Q: What surface of the target does this minibinder cover?

A: A mostly helical patch on a bacterial Rrf2 family transcriptional regulator, where small nonpolar side chains lie beside polar and positively charged ones. The structures and binding effects discussed here are computed predictions, not measurements.

Q: Here is the target: MRLSLTKRGEYGIRLLLHLADQPPGHRMTASELADVCDIPAGNVPTIVNILSRAGILQCSPGRSGGCALARDAADISALEVVEALEGSLEISHCLLDSRRCHDRDPECAVHHAWSEGRAAALSALARTSLADAIKREQEIAAELSKR

And the starting binder, our first lead: GYYDFSGLTEEERDIIYEKAMEMFDDPDNIDFESEEDAYDFMRLLELNVYFMKYGGWPEEGQEEYNEIYDKLKEKYGDAFENLLFNNDIWDAFQ

Folding the sequences together gives this model.
Amino acid sequence: MRLSLTKRGEYGIRLLLHLADQPPGHRMTASELADVCDIPAGNVPTIVNILSRAGILQCSPGRSGGCALARDAADISALEVVEALEGSLEISHCLLDSRRCHDRDPECAVHHAWSEGRAAALSALARTSLADAIKREQEIAAELSKR
Amino acid sequence: GYYDFSGLTEEERDIIYEKAMEMFDDPDNIDFESEEDAYDFMRLLELNVYFMKYGGWPEEGQEEYNEIYDKLKEKYGDAFENLLFNNDIWDAFQ
Repeated sequence: MRLSLTKRGEYGIRLLLHLADQPPGHRMTASELADVCDIPAGNVPTIVNILSRAGILQCSPGRSGGCALARDAADISALEVVEALEGSLEISHCLLDSRRCHDRDPECAVHHAWSEGRAAALSALARTSLADAIKREQEIAAELSKR
Repeated sequence: GYYDFSGLTEEERDIIYEKAMEMFDDPDNIDFESEEDAYDFMRLLELNVYFMKYGGWPEEGQEEYNEIYDKLKEKYGDAFENLLFNNDIWDAFQ
């Protein structure tokens, strides 16, 4: 498991948080999303495709088209967002030699500590919705405006 | 002539082809095992350009994108996704 997001993950989360902060069902074009989210425009189709395949985003063509959340923000977990953008987090690689933990016999010396940390991260992400995340972002913005 | 494979003009498709050939010539990029895989990748680039131009996929374009995406991801893994994500093709249409 990586301990930081890739740019694809970072941009995808920005895009989803922006849409989650809009009225339910609000639709935005790829160009609008690129502009408001500060995402390079050429990266948006790949991100949108990944999120659409995961059932997180829905896009339609035409003059009234664009992209919107496919489900209520409260029903979209951070875990499924991160797994869509970064790949499965359940497969663990050995910290000592880059093999998968299941392929190593015996398990590496830090296996249990690593597995416990990964399980905790997965559990926390699974319990956090996009609605929870946007609520937290709004609290941060309110706190910063007091400074 | 034939003017609507995907809603892109022949000139636009030629630009995509030229950019794709530059990507394929770069030794740091994927060495596709077949011409079919390279054409499949180029088709994803065309669909990405269409998306940016029209704000969405063409009719049945998302299904086509997903089918090609699954094939190339299974075969090439992260290298495929990185190449599809980290390219400058849209800059040629700005």

The first step changes binder Phe51 to Leu and Leu84 to Tyr. Phe51, in helix 2, rests on target Ala30, Pro45 and Val48; Leu84, in helix 4, meets target Thr46. Does the pair weaken binding?

A: No, predicted binding looks unaffected, so the lead stays. Leu51 loses target Ala30, while Tyr84 still meets Thr46.

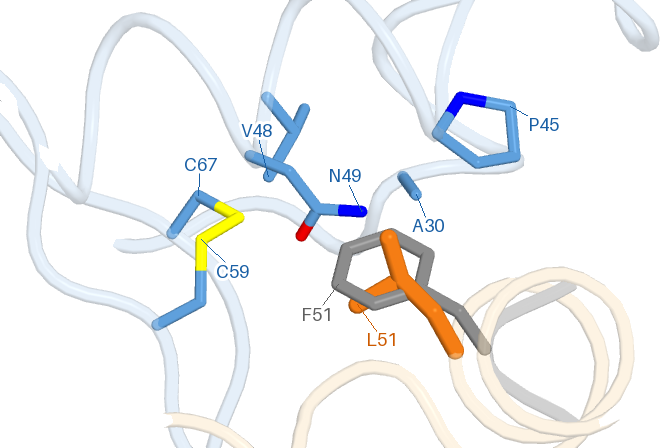
Phe51 to Leu near target Ala30, Pro45 and Val48, with the old side chain gray, the new orange and target residues blue. These views use one predicted model apiece and draw its polar contacts as dashes; some don't hold up in repeat predictions, and the text doesn't count them.

Q: Binder Asn66, in helix 3, grazes target Asn49 and Arg53. Any benefit from Asn66 to Asp?

A: None, it's a predicted liability. No reliable pose emerges, so contacts can't explain why.

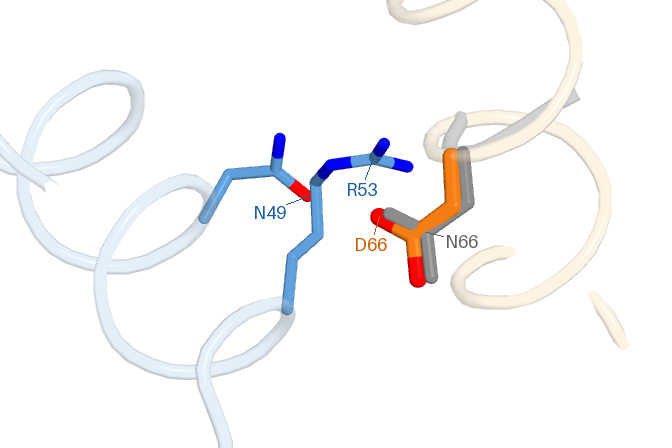
Asn66 to Asp, overlaid on the earlier pose, near target Asn49 and Arg53.

Q: What's the likely effect of Phe51 to His, over target Ala30, Pro45 and Val48?

A: Likely no real change, and it isn't kept. His51 retains only target Pro45, suggesting the other contacts are dispensable.

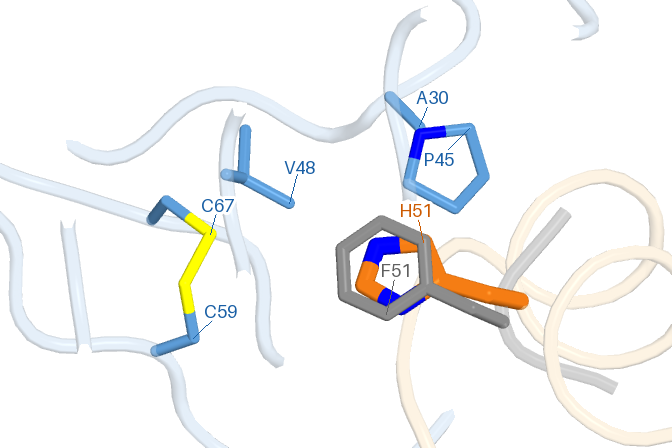
Phe51 to His near target Ala30, Pro45 and Val48.

Q: Do Gly61 to Ala in helix 3 and Asn87 to Glu in helix 5 weaken binding? Neither original residue steadily touches the target.

A: No, they're predicted to strengthen it, and this becomes the current lead. Glu87 reaches target Pro40, and binder Gln62 and Tyr65 gain hydrogen bonds to target Asn49 and Thr46. Alanine may steady its helix while glutamate adds reach, but neither mutation can be credited alone.

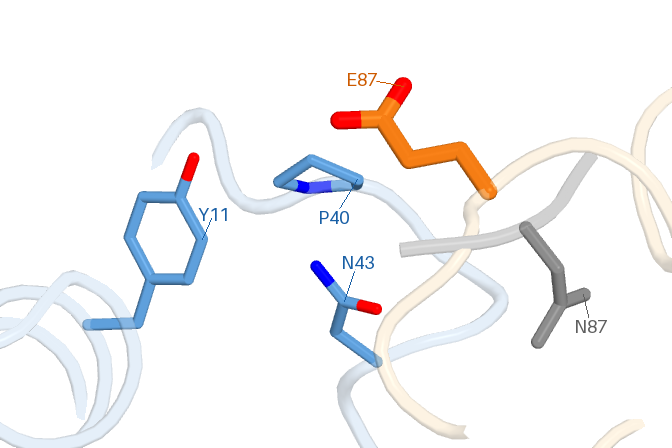
Asn87 to Glu, with the old binder overlaid on the new pose, near target Tyr11, Pro40 and Asn43.

Q: Binder Asn82, in helix 4, also lacks a steady contact. Any benefit from Asn82 to Asp?

A: Yes, a predicted benefit, and it joins the lead. Asp82 makes no lasting contact either, but neighboring Glu81 now lies against target Arg8. Extra negative charge may suit that positive region.

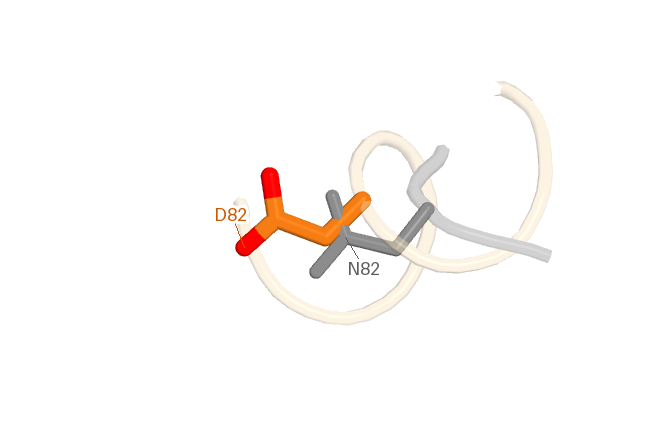
Asn82 to Asp, with no target residue close enough to show.

Q: What should we expect from Phe51 to Ile, replacing the ring on target Ala30, Pro45 and Val48?

A: A large predicted loss in binding. Ile51 keeps only target Pro45, the binder shifts, and its Asn48 loses hydrogen bonds to target Gly42 and Thr46. Histidine gives up Ala30 and Val48 harmlessly, so isoleucine's branching near the helix backbone may be the trouble.

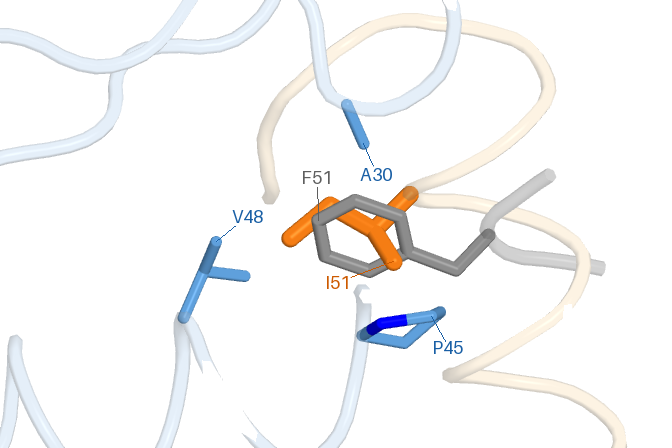
Phe51 to Ile near target Ala30, Pro45 and Val48.

Q: In the current lead, Leu84 only brushes target Asn43 and Thr46. Does Leu84 to Lys weaken binding?

A: Yes, severely, by prediction. The binder finds no dependable placement. Perhaps a positive charge is unwelcome on the helix facing target Arg8.

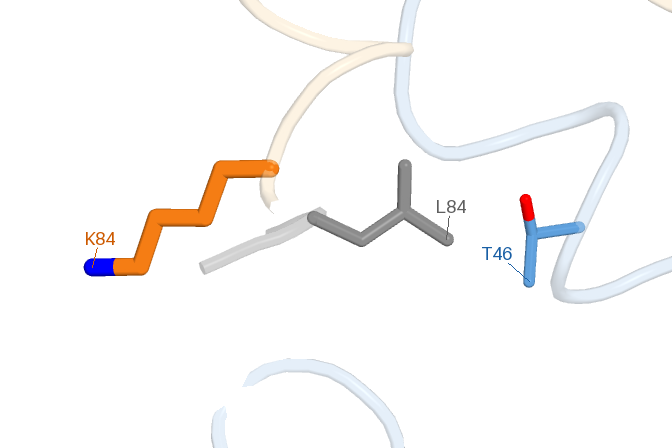
Leu84 to Lys near target Thr46.

Q: Any benefit from Asn48 to Asp with Phe51 to Met? Binder Asn48, in helix 2, touches target Pro45 and hydrogen-bonds to Thr46 and the Gly42 backbone; Phe51 covers its usual patch.

A: None, they're a large predicted liability. The pose moves, Asp48 loses those hydrogen bonds, and Met51 loses target Ala30. Aspartate can't donate a hydrogen bond as asparagine does, which may matter, though either mutation could be responsible.

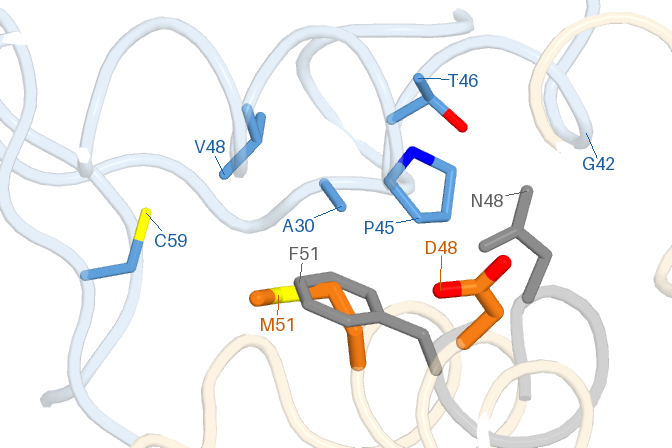
Asn48 to Asp and Phe51 to Met near target Ala30, Gly42, Pro45 and Thr46.

Q: Binder Trp57, in a loop, lies on target Pro45 and Asn49, and Asp78, in helix 4, forms a salt bridge with target Arg2. What's the likely effect of Trp57 to Gln with Asp78 to Glu?

A: Binding is predicted to be much weaker. The binder shifts, Gln57 leaves target Pro45 for glancing contacts, and Glu78 lacks the salt bridge. Losing the broad ring, the charge pair or both could explain it.

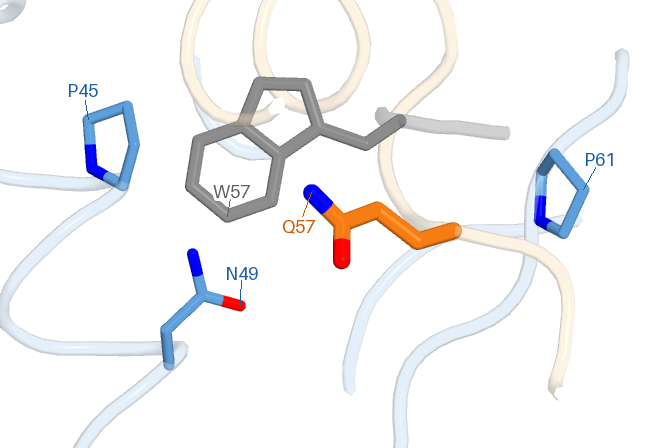
Trp57 to Gln near target Pro45, Asn49 and Pro61.

Q: Does Leu84 to Met, at that light contact with target Asn43 and Thr46, weaken binding?

A: No, modelled binding looks unaffected, and the lead stands. Met84 skims the same residues, so this position seems to accept various bulky, uncharged side chains.

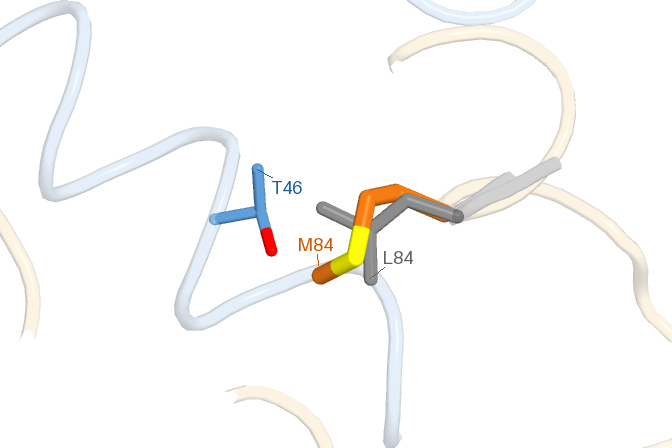
Leu84 to Met near target Thr46.

Q: Any benefit from Phe51 to Met with Asn86 to Asp? Phe51 sits on target Ala30, Pro45 and Val48, while the binder's loop residue Asn86 has no steady partner.

A: None, predicted binding falls sharply. Met51 loses target Ala30, Asp86 stays unengaged, and binder Asn48, Trp57 and Tyr65 each lose a contact. Methionine features in both this loss and an earlier one, which is suggestive, but neither step isolates it.

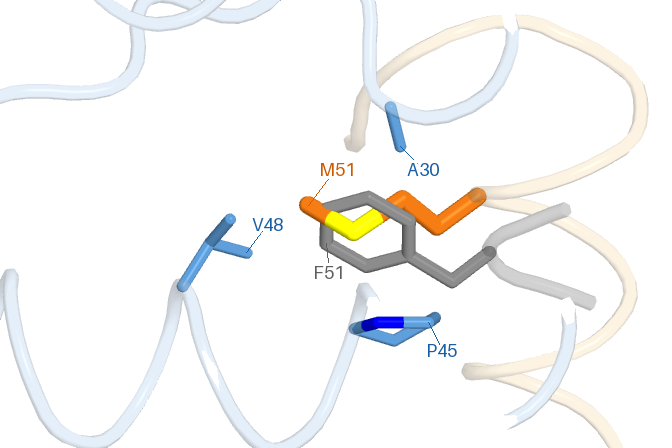
Phe51 to Met near target Ala30, Pro45 and Val48.

Q: Binder Phe85, in helix 4, nestles against target Arg8, Asn43, Thr46 and Ile47. What's the likely effect of Phe85 to Pro?

A: A large loss is expected. Pro85 reaches only target Asn43, and binder Asn48 loses its hydrogen bonds. Proline probably leaves space unfilled and may distort the helix.

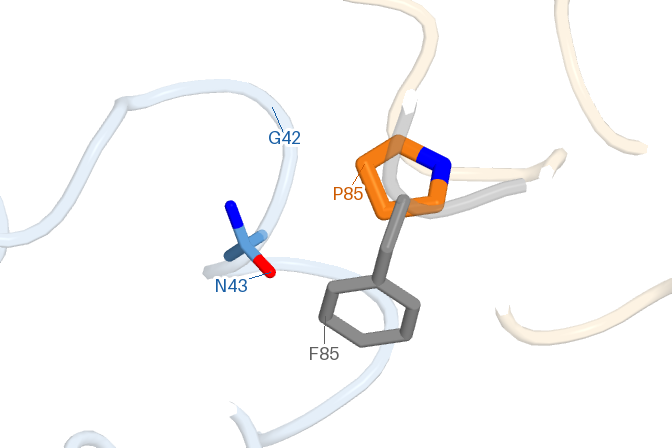
Phe85 to Pro, with the old binder overlaid on the new pose, near target Gly42 and Asn43.

Q: Does Phe51 to Tyr, over target Ala30, Pro45 and Val48, weaken binding?

A: No, it strengthens predicted binding and is carried forward. Tyr51 rests on target Ala30 and Pro45. The ring probably preserves the fit, but no new hydrogen bond appears, and the contacts don't explain the gain.

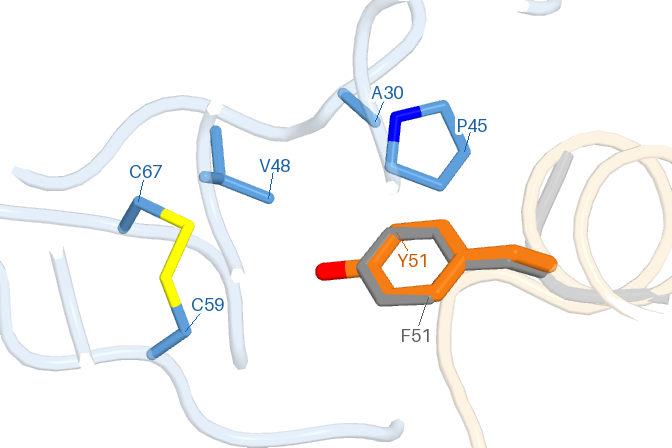
Phe51 to Tyr near target Ala30, Pro45, Val48, Cys59 and Cys67.

Q: Any benefit from Phe85 to Leu, where the ring meets target Arg8, Asn43, Thr46 and Ile47?

A: No benefit and no harm predicted, so the lead keeps Phe85. Leu85 retains all but target Ile47. Binder Asp88 gains hydrogen bonds to the target backbone at Ala41 and Gly42, while binder Trp90 loses its hold on Gly42 and Asn43. These changes may cancel out.

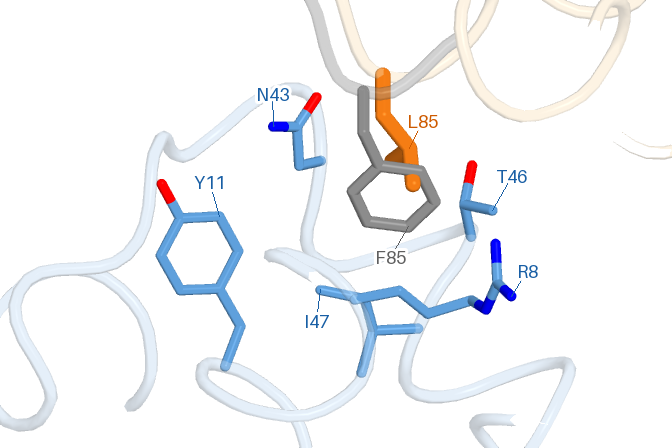
Phe85 to Leu near target Arg8, Asn43, Thr46 and Ile47.

Q: What's the likely effect of Asn48 to Tyr with Asn66 to Lys? Binder Asn48 hydrogen-bonds to target Gly42 and Thr46; Asn66 now hydrogen-bonds to target Asn49 and touches Arg53.

A: A large predicted loss, with no trustworthy pose. Tyrosine may crowd a tight site, and lysine may repel target Arg53, but their effects can't be separated.

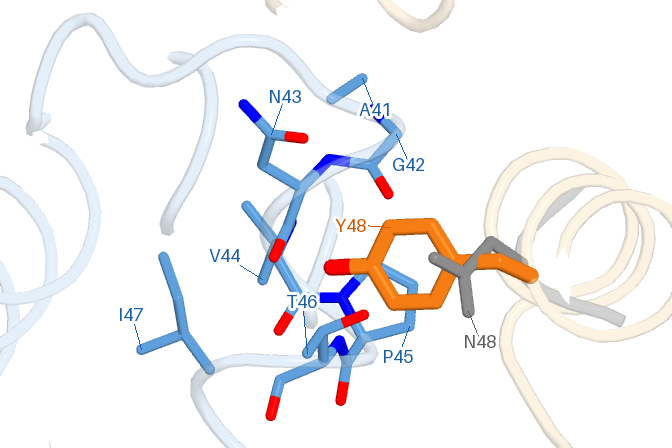
Asn48 to Tyr, overlaid on the earlier pose, near target Gly42, Pro45 and Thr46.

Q: Which design comes out best overall?

A: The one carrying Phe51 to Tyr, Gly61 to Ala, Asn82 to Asp and Asn87 to Glu. It is predicted to bind far better than the start, with a confidently modelled interface.

Its sequence is: GYYDFSGLTEEERDIIYEKAMEMFDDPDNIDFESEEDAYDFMRLLELNVYYMKYGGWPEEAQEEYNEIYDKLKEKYGDAFEDLLFNEDIWDAFQ

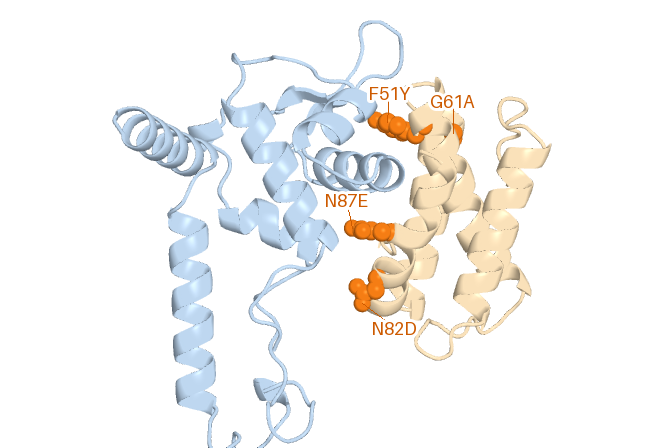
The final complex, with the target pale blue, the binder pale orange and mutated side chains as orange spheres.

Q: So what does this target want from a binder?

A: The predictions favor surrounding target Pro45 with binder Tyr51, Met52 and Trp57, and placing a sizable hydrophobic residue, Phe or Leu, at binder position 85. They favor keeping the hydrogen bonds from binder Asn48, Gln62, Tyr65, Asn66 and Trp90 to the target helix running from Gly42 to Asn49. Acidic residues appear to suit selected edges: binder Asp70 pairs with target Arg53, Glu81 with target Arg8, and Glu87 hydrogen-bonds to target Tyr11, while Asp82 seems to help indirectly.

In the binder, the predictions argue against Ile51, Asp66, Lys84 and Pro85. Met51 and replacements for Asn48 or Trp57 also look risky, though that evidence comes only from paired mutations.